The target is shikimate kinase from Treponema sp.

Target sequence: MALNKSIILVGIKHSGKTTQGRALAAKYNCEFYDTDDVIQELMGKSPREIYNTEGKDSFLGAEKLACQHLKSILESKPVIVATGGGICENEEAVRHLATNSIFVYLNVDEKTAADRIVREAKTDGNNNITDQSSLPSYIAKKNPATIDDVRAYFHNFYEERTKKYSMLADITINPGSLGPSKVTAEIVNKVQK

Starting minibinder sequence: MSEEERERFGVPPEVLARAYAEEKDDEVAFSAVKLVLSARGEVAIEALKEAAERQEDPRLRERLERSVERAERAYREAQAREARQ

Structure prediction before any mutation:
Amino acid sequence: MALNKSIILVGIKHSGKTTQGRALAAKYNCEFYDTDDVIQELMGKSPREIYNTEGKDSFLGAEKLACQHLKSILESKPVIVATGGGICENEEAVRHLATNSIFVYLNVDEKTAADRIVREAKTDGNNNITDQSSLPSYIAKKNPATIDDVRAYFHNFYEERTKKYSMLADITINPGSLGPSKVTAEIVNKVQK
Amino acid sequence: MSEEERERFGVPPEVLARAYAEEKDDEVAFSAVKLVLSARGEVAIEALKEAAERQEDPRLRERLERSVERAERAYREAQAREARQ
Repeated sequence: MALNKSIILVGIKHSGKTTQGRALAAKYNCEFYDTDDVIQELMGKSPREIYNTEGKDSFLGAEKLACQHLKSILESKPVIVATGGGICENEEAVRHLATNSIFVYLNVDEKTAADRIVREAKTDGNNNITDQSSLPSYIAKKNPATIDDVRAYFHNFYEERTKKYSMLADITINPGSLGPSKVTAEIVNKVQK
Repeated sequence: MSEEERERFGVPPEVLARAYAEEKDDEVAFSAVKLVLSARGEVAIEALKEAAERQEDPRLRERLERSVERAERAYREAQAREARQ
């Protein structure tokens, strides 16, 4: 089975991009890249470290450089790329990733994504958040006091990101309750069409 | 959306129209347009023009027409930046 264009996986954090990316690369017998790994290789720091210590603009610059590096690879051969959950905020990075590629959006439904965030949140065993660092940074900066606050802030975030990714994507996948192997099969079927 | 429409426009015109219809803040709606423009290039401008032409609501059509002007300016600026290296 041969791949004609690279596949760029987009979606919010925890949408399964890395899992699906590795599975697709194995299926197509091609290389897999994760933009966060490329950032770390180029900068010597993790994306979270860059963001926390140098700020958003420095992170976007690093992400752009990582995607510029990937552009050279995309020009030479089809590969699978998993992106950071916020790539939709970086038009220049997306421009580089659009090289001989298609965008596949893993559209995990809001409740499923929010439940994953809430499951990992540190609480007093009830509704109260006890450690802001247990939350994604775009929620933590809002200083939510409760799980209900977390869900409300996530809702606005999810609506904005879903709109952008739906418009960007060549192919949208709605995983629902499907297992990972069935999601992979759906991606392959839609890409072949 | 038909495969032929995606090839012609890169993005369905009705998706662009819906983004503006569902979002009252033009800056938020245009941020999504900028993203598509970055990925699809000039064909996204053609899709935006078609979205405006299809729109019967004059207020929404006017918003989409302004978005076309902004998209054309953003595209020319990006090309100029690229040429400077």

All structures and binding outcomes here are computed, and none has been measured.

What happens with S38->A, in the binder's third helix? The substitution is predicted to be tolerated, scoring about level with the start, which remains the working design. Serine rests against target E91, and alanine also reaches V94 and R95, while binder R40 gains hydrogen bonds to the target backbone. More contacts need not mean a better design.

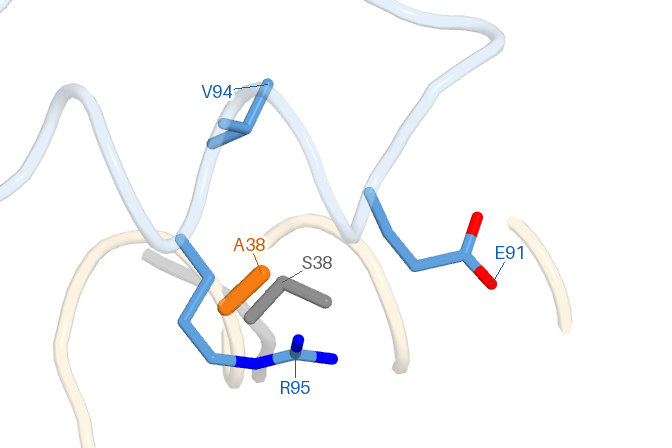
S38->A beside target E91, V94 and R95, with the old side chain gray, the new one orange and target residues blue. Here and below, any dashes link polar atoms that lie close in one sampled model; the description keeps to bonds found in a majority of the models.

What about reversing a charge in the fifth helix, with E82->R? This variant scores far above the start and becomes the working design. Glutamate forms a salt bridge with target R95, whereas arginine pairs with neighboring E92 and lies against R95 despite their like charges. Elsewhere, binder D25 and V28 meet target K163, and salt bridges to target K163 and D170 are lost. The new pairing may anchor this helix well enough to outweigh those costs.

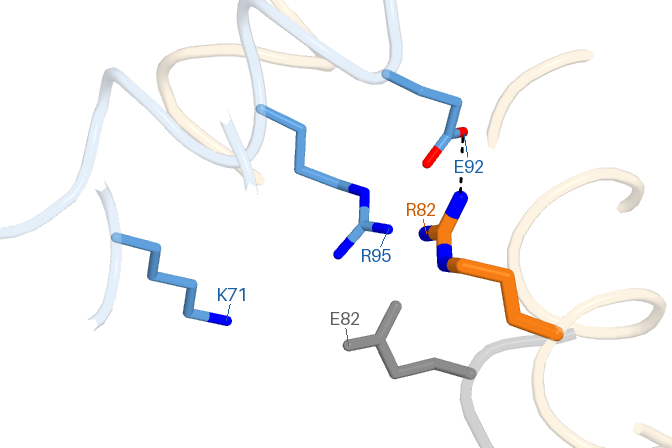
E82->R with target K71, E92 and R95.

How does S31->D + V36->A + S38->T fare? It scores far below the working design and is dropped. Among these third-helix residues, threonine adds a hydrogen bond to target E91, alanine keeps valine's contact with target M167, and aspartate, like serine, only grazes the target. Binder D25 loses target K163, but the contacts do not clearly explain so large a fall.

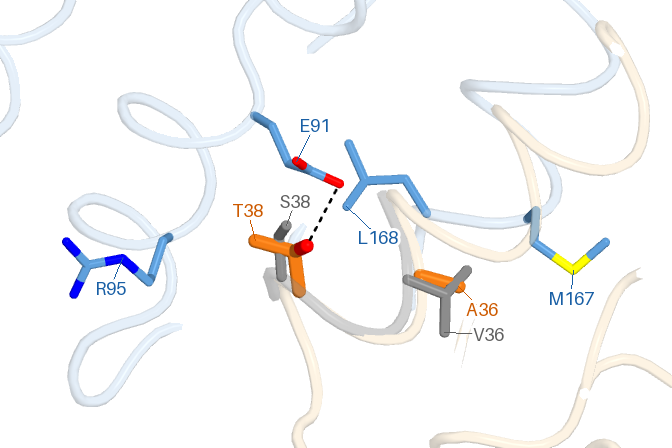
S38->T and V36->A with target E91, R95, M167 and L168.

What does a larger side chain do in the third helix, as in A32->L? It is predicted to be severely damaging. Alanine nestles against target K164 and M167, while the leucine variant cannot be placed reliably on the target. With its neighbors unchanged, the extra bulk probably does not fit the existing arrangement.

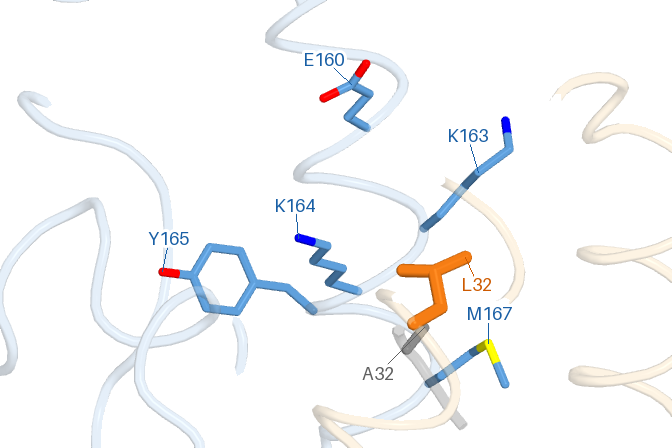
A32->L overlaid on the earlier pose, with target E160, K163, K164, Y165 and M167.

And a small polar residue there, A32->S? This also scores far below the working design, and no dependable binding mode emerges. Serine adds little bulk, so a likelier problem is its hydroxyl, which is costly to bury against target M167 and the hydrocarbon stem of K164.

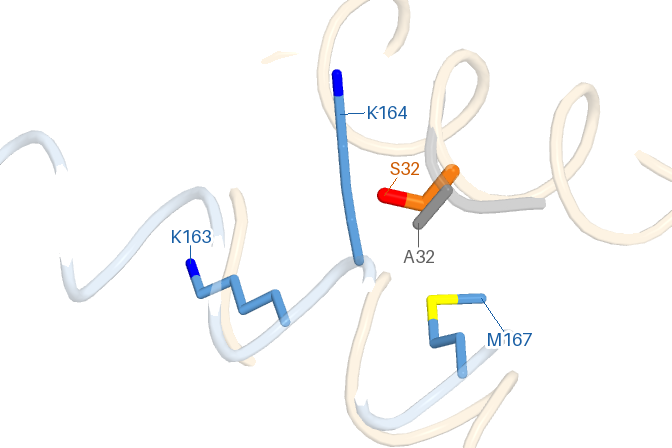
A32->S with target K163, K164 and M167.

Can one hydrophobic residue stand in for another, as in L35->M? The substitution is predicted to be highly damaging. Leucine extends from the third helix onto target C88, E91, V94 and L168; with methionine, the binder's placement is uncertain. This largely nonpolar patch may prefer leucine's compact, branched shape to a flexible chain.

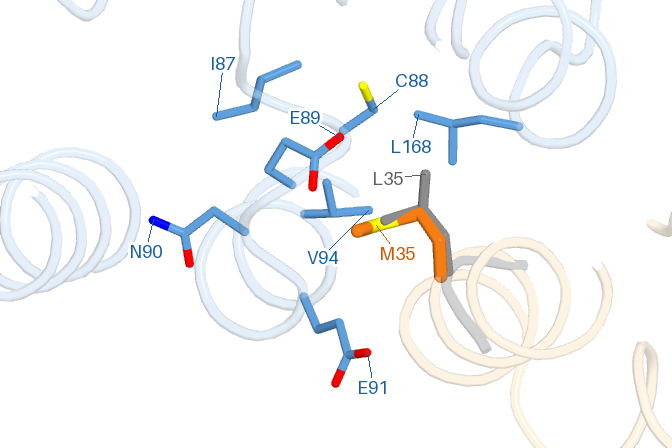
L35->M with target I87, C88, E89, N90, E91, V94 and L168.

What follows from A39->T, one turn further along? The variant scores far below the working design. Alanine only brushes target V94, A98, F103 and L168, yet threonine leaves no trustworthy model of the complex. A light contact may still mark a space too tight for a branched, polar side chain.

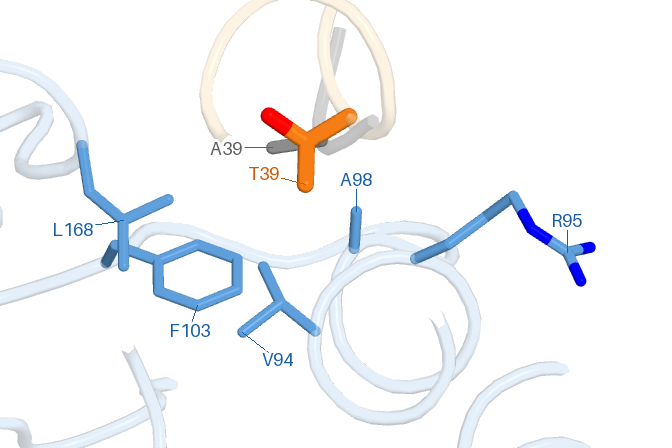
A39->T with target V94, R95, A98, F103 and L168.

Where does R8->H + R18->E + V33->E land, with a substitution in each of the first three helices? It scores far below the working design. Binder R8 has no steady target contact, while R18 and V33 skim target K163 and M167, respectively. The variant has no reliable pose. Its more negative charge might matter, but no single substitution can be blamed.

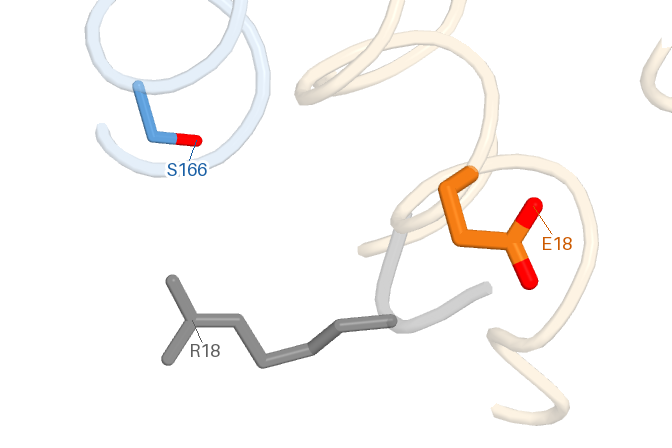
R18->E overlaid on the earlier pose, with target S166.

How about A32->S + R40->N + A47->V? The combination is predicted to be strongly damaging, and its docking is unresolved. It replaces binder R40, which hydrogen-bonds to the backbone of target M167 and L168, and fourth-helix A47, which has no lasting target contact. A32->S does great harm alone and could be sufficient here.

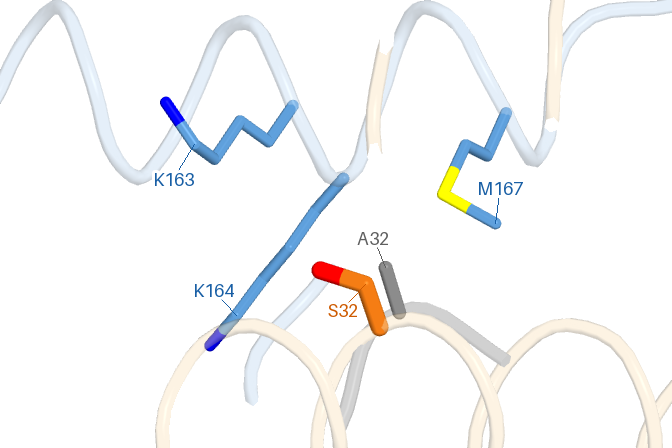
A32->S overlaid on the earlier pose, with target K163, K164 and M167.

What if the charge at position 82 is removed, with R82->Q? Glutamine scores far below arginine, so R82 stays. The salt bridge to target E92 disappears, and contact with target R95 becomes faint. Since both glutamate and glutamine trail arginine, its benefit probably comes from a long, positive side chain reaching E92, beyond simply removing an acid.

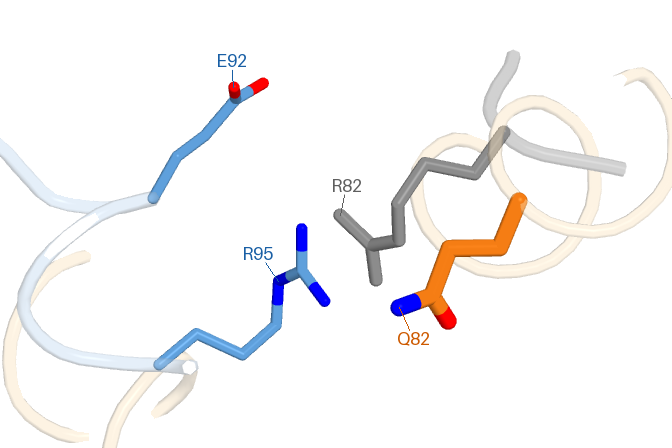
R82->Q with target E92 and R95.

How does the third helix respond to R40->P? The change is predicted to be very damaging, with no convincing bound arrangement. Proline cannot supply arginine's hydrogen bonds to the backbone of target M167 and L168, and it tends to distort helices. Either effect could be responsible.

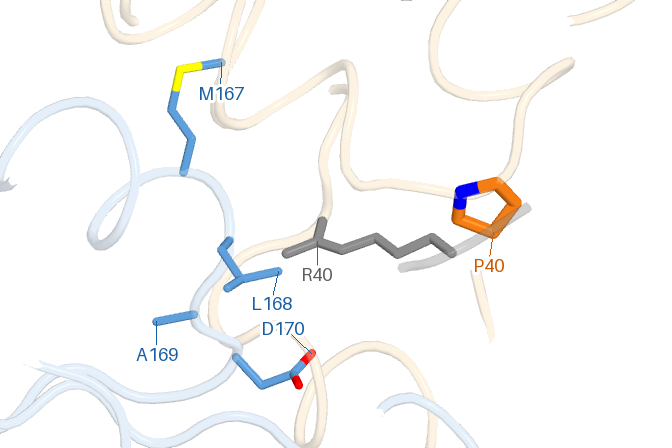
R40->P overlaid on the earlier pose, with target M167, L168, A169 and D170.

What comes of K34->Y in the same helix? It scores far below the working design. Lysine lies along target E91 and forms a salt bridge with it, whereas the tyrosine variant finds no clear position. A neutral, rigid ring is presumably a poorer partner for that acid.

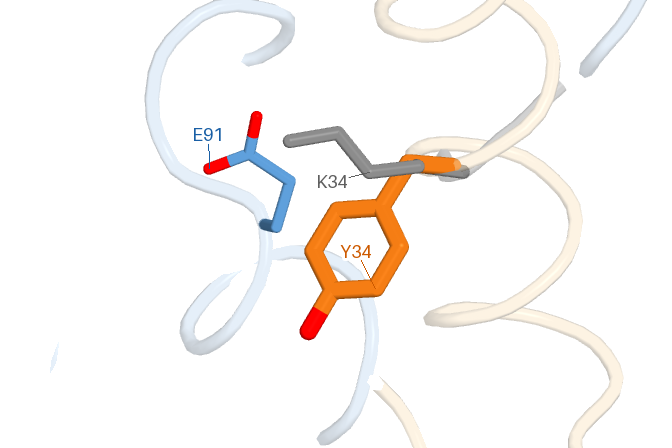
K34->Y with target E91.

Does an aromatic ring suit the nonpolar patch, through L35->F? It is predicted to be severely damaging. Leucine's fit against target C88, E91, V94 and L168 gives way to an uncertain complex. Together with the methionine result, this suggests that shape matters here as well as hydrophobicity.

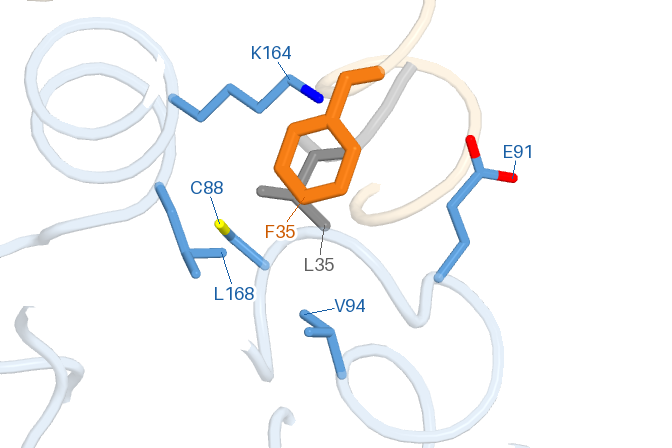
L35->F with target C88, E91, V94, K164 and L168.

What about exchanging small residues, in A32->S + S38->G + A39->S? This variant scores far below the working design and cannot be positioned with confidence. It puts hydroxyls where alanines face target M167 and L168, and removes the side chain touching target E91. Glycine may also loosen the helix, though A32->S alone could account for the outcome.

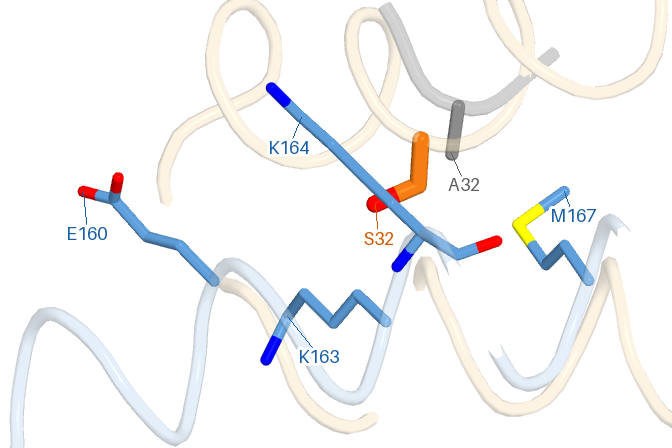
A32->S overlaid on the earlier pose, with target E160, K163, K164 and M167.

How does A32->L + V36->K + S38->A fare? The combination is predicted to be advantageous, and all three substitutions enter the working design. Where valine simply rests on target M167, lysine also hydrogen-bonds to the backbone of M167 and L168 and forms a salt bridge with target D170. Binder L32 adds target K163 to alanine's contacts with K164 and M167, and binder A38 stays against target E91.

The pose shifts too, bringing binder F9 onto target K5 and binder L16 onto target M167, while binder V11, D25 and V28 give up contacts. That movement may make room for a leucine that is damaging alone. Lysine is a plausible cause, but it is never tested separately, so the credit belongs to the set.

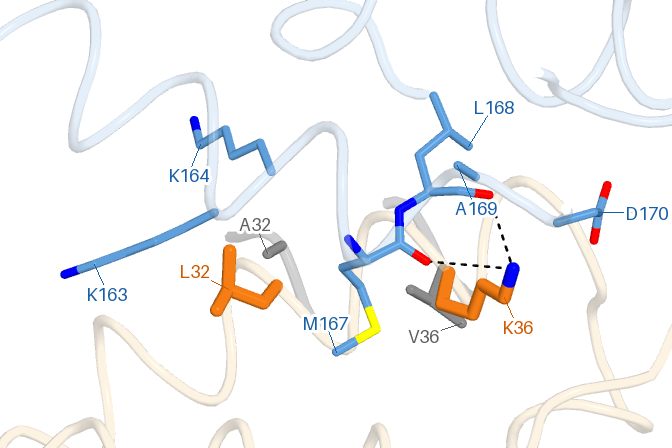
A32->L and V36->K with target K163, K164, M167, L168, A169 and D170.

What does V43->L do in the fourth helix? It scores above the working design and is carried forward. Neither residue touches the target consistently, so direct contacts do not explain the gain. Elsewhere, binder R8 gains hydrogen bonds with target N4 and K5, and binder F9 reaches target N100. Leucine may adjust how the binder's helices sit together.

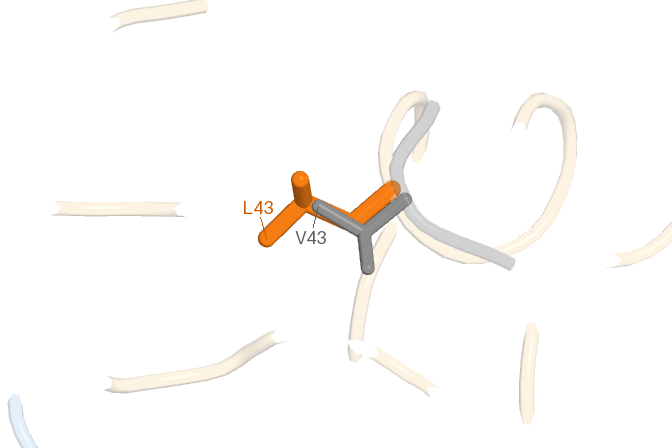
V43->L, with no target residue near enough to be drawn.

This variant is the best overall. It carries A32->L + V36->K + S38->A + V43->L + E82->R, scores far above the start and has a confidently predicted interface.

Final sequence: MSEEERERFGVPPEVLARAYAEEKDDEVAFSLVKLKLAARGELAIEALKEAAERQEDPRLRERLERSVERAERAYREAQARRARQ

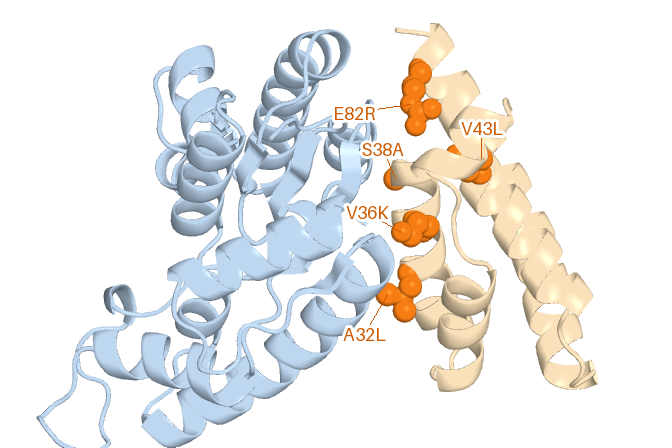
The whole final complex, with the target pale blue, the binder pale orange and side chains that differ from the start as orange spheres.

What, then, does this target want from a binder? The predictions favor a nonpolar center on the third helix: leucine at 35 against target C88, V94 and L168, alanine at 39, and a nonpolar residue at 32 against target M167. Leucine at 32 is favored only alongside K36 and A38, while position 38 by itself accepts serine or alanine. Binder V15 and L16 further cover target M167, and binder R8 and F9 extend the interface toward target K5 and N100.

Around that center, they favor long, positive side chains: binder K34 by target E91, binder K36 and R40 reaching target D170 and the target backbone, and binder R82 paired with target E92. Binder E23 supplies the opposite charge for target K163, and leucine is preferred at 43, away from the interface. They disfavor serine at 32, methionine or phenylalanine at 35, threonine at 39, tyrosine at 34, proline at 40 and loss of the positive charge at 82.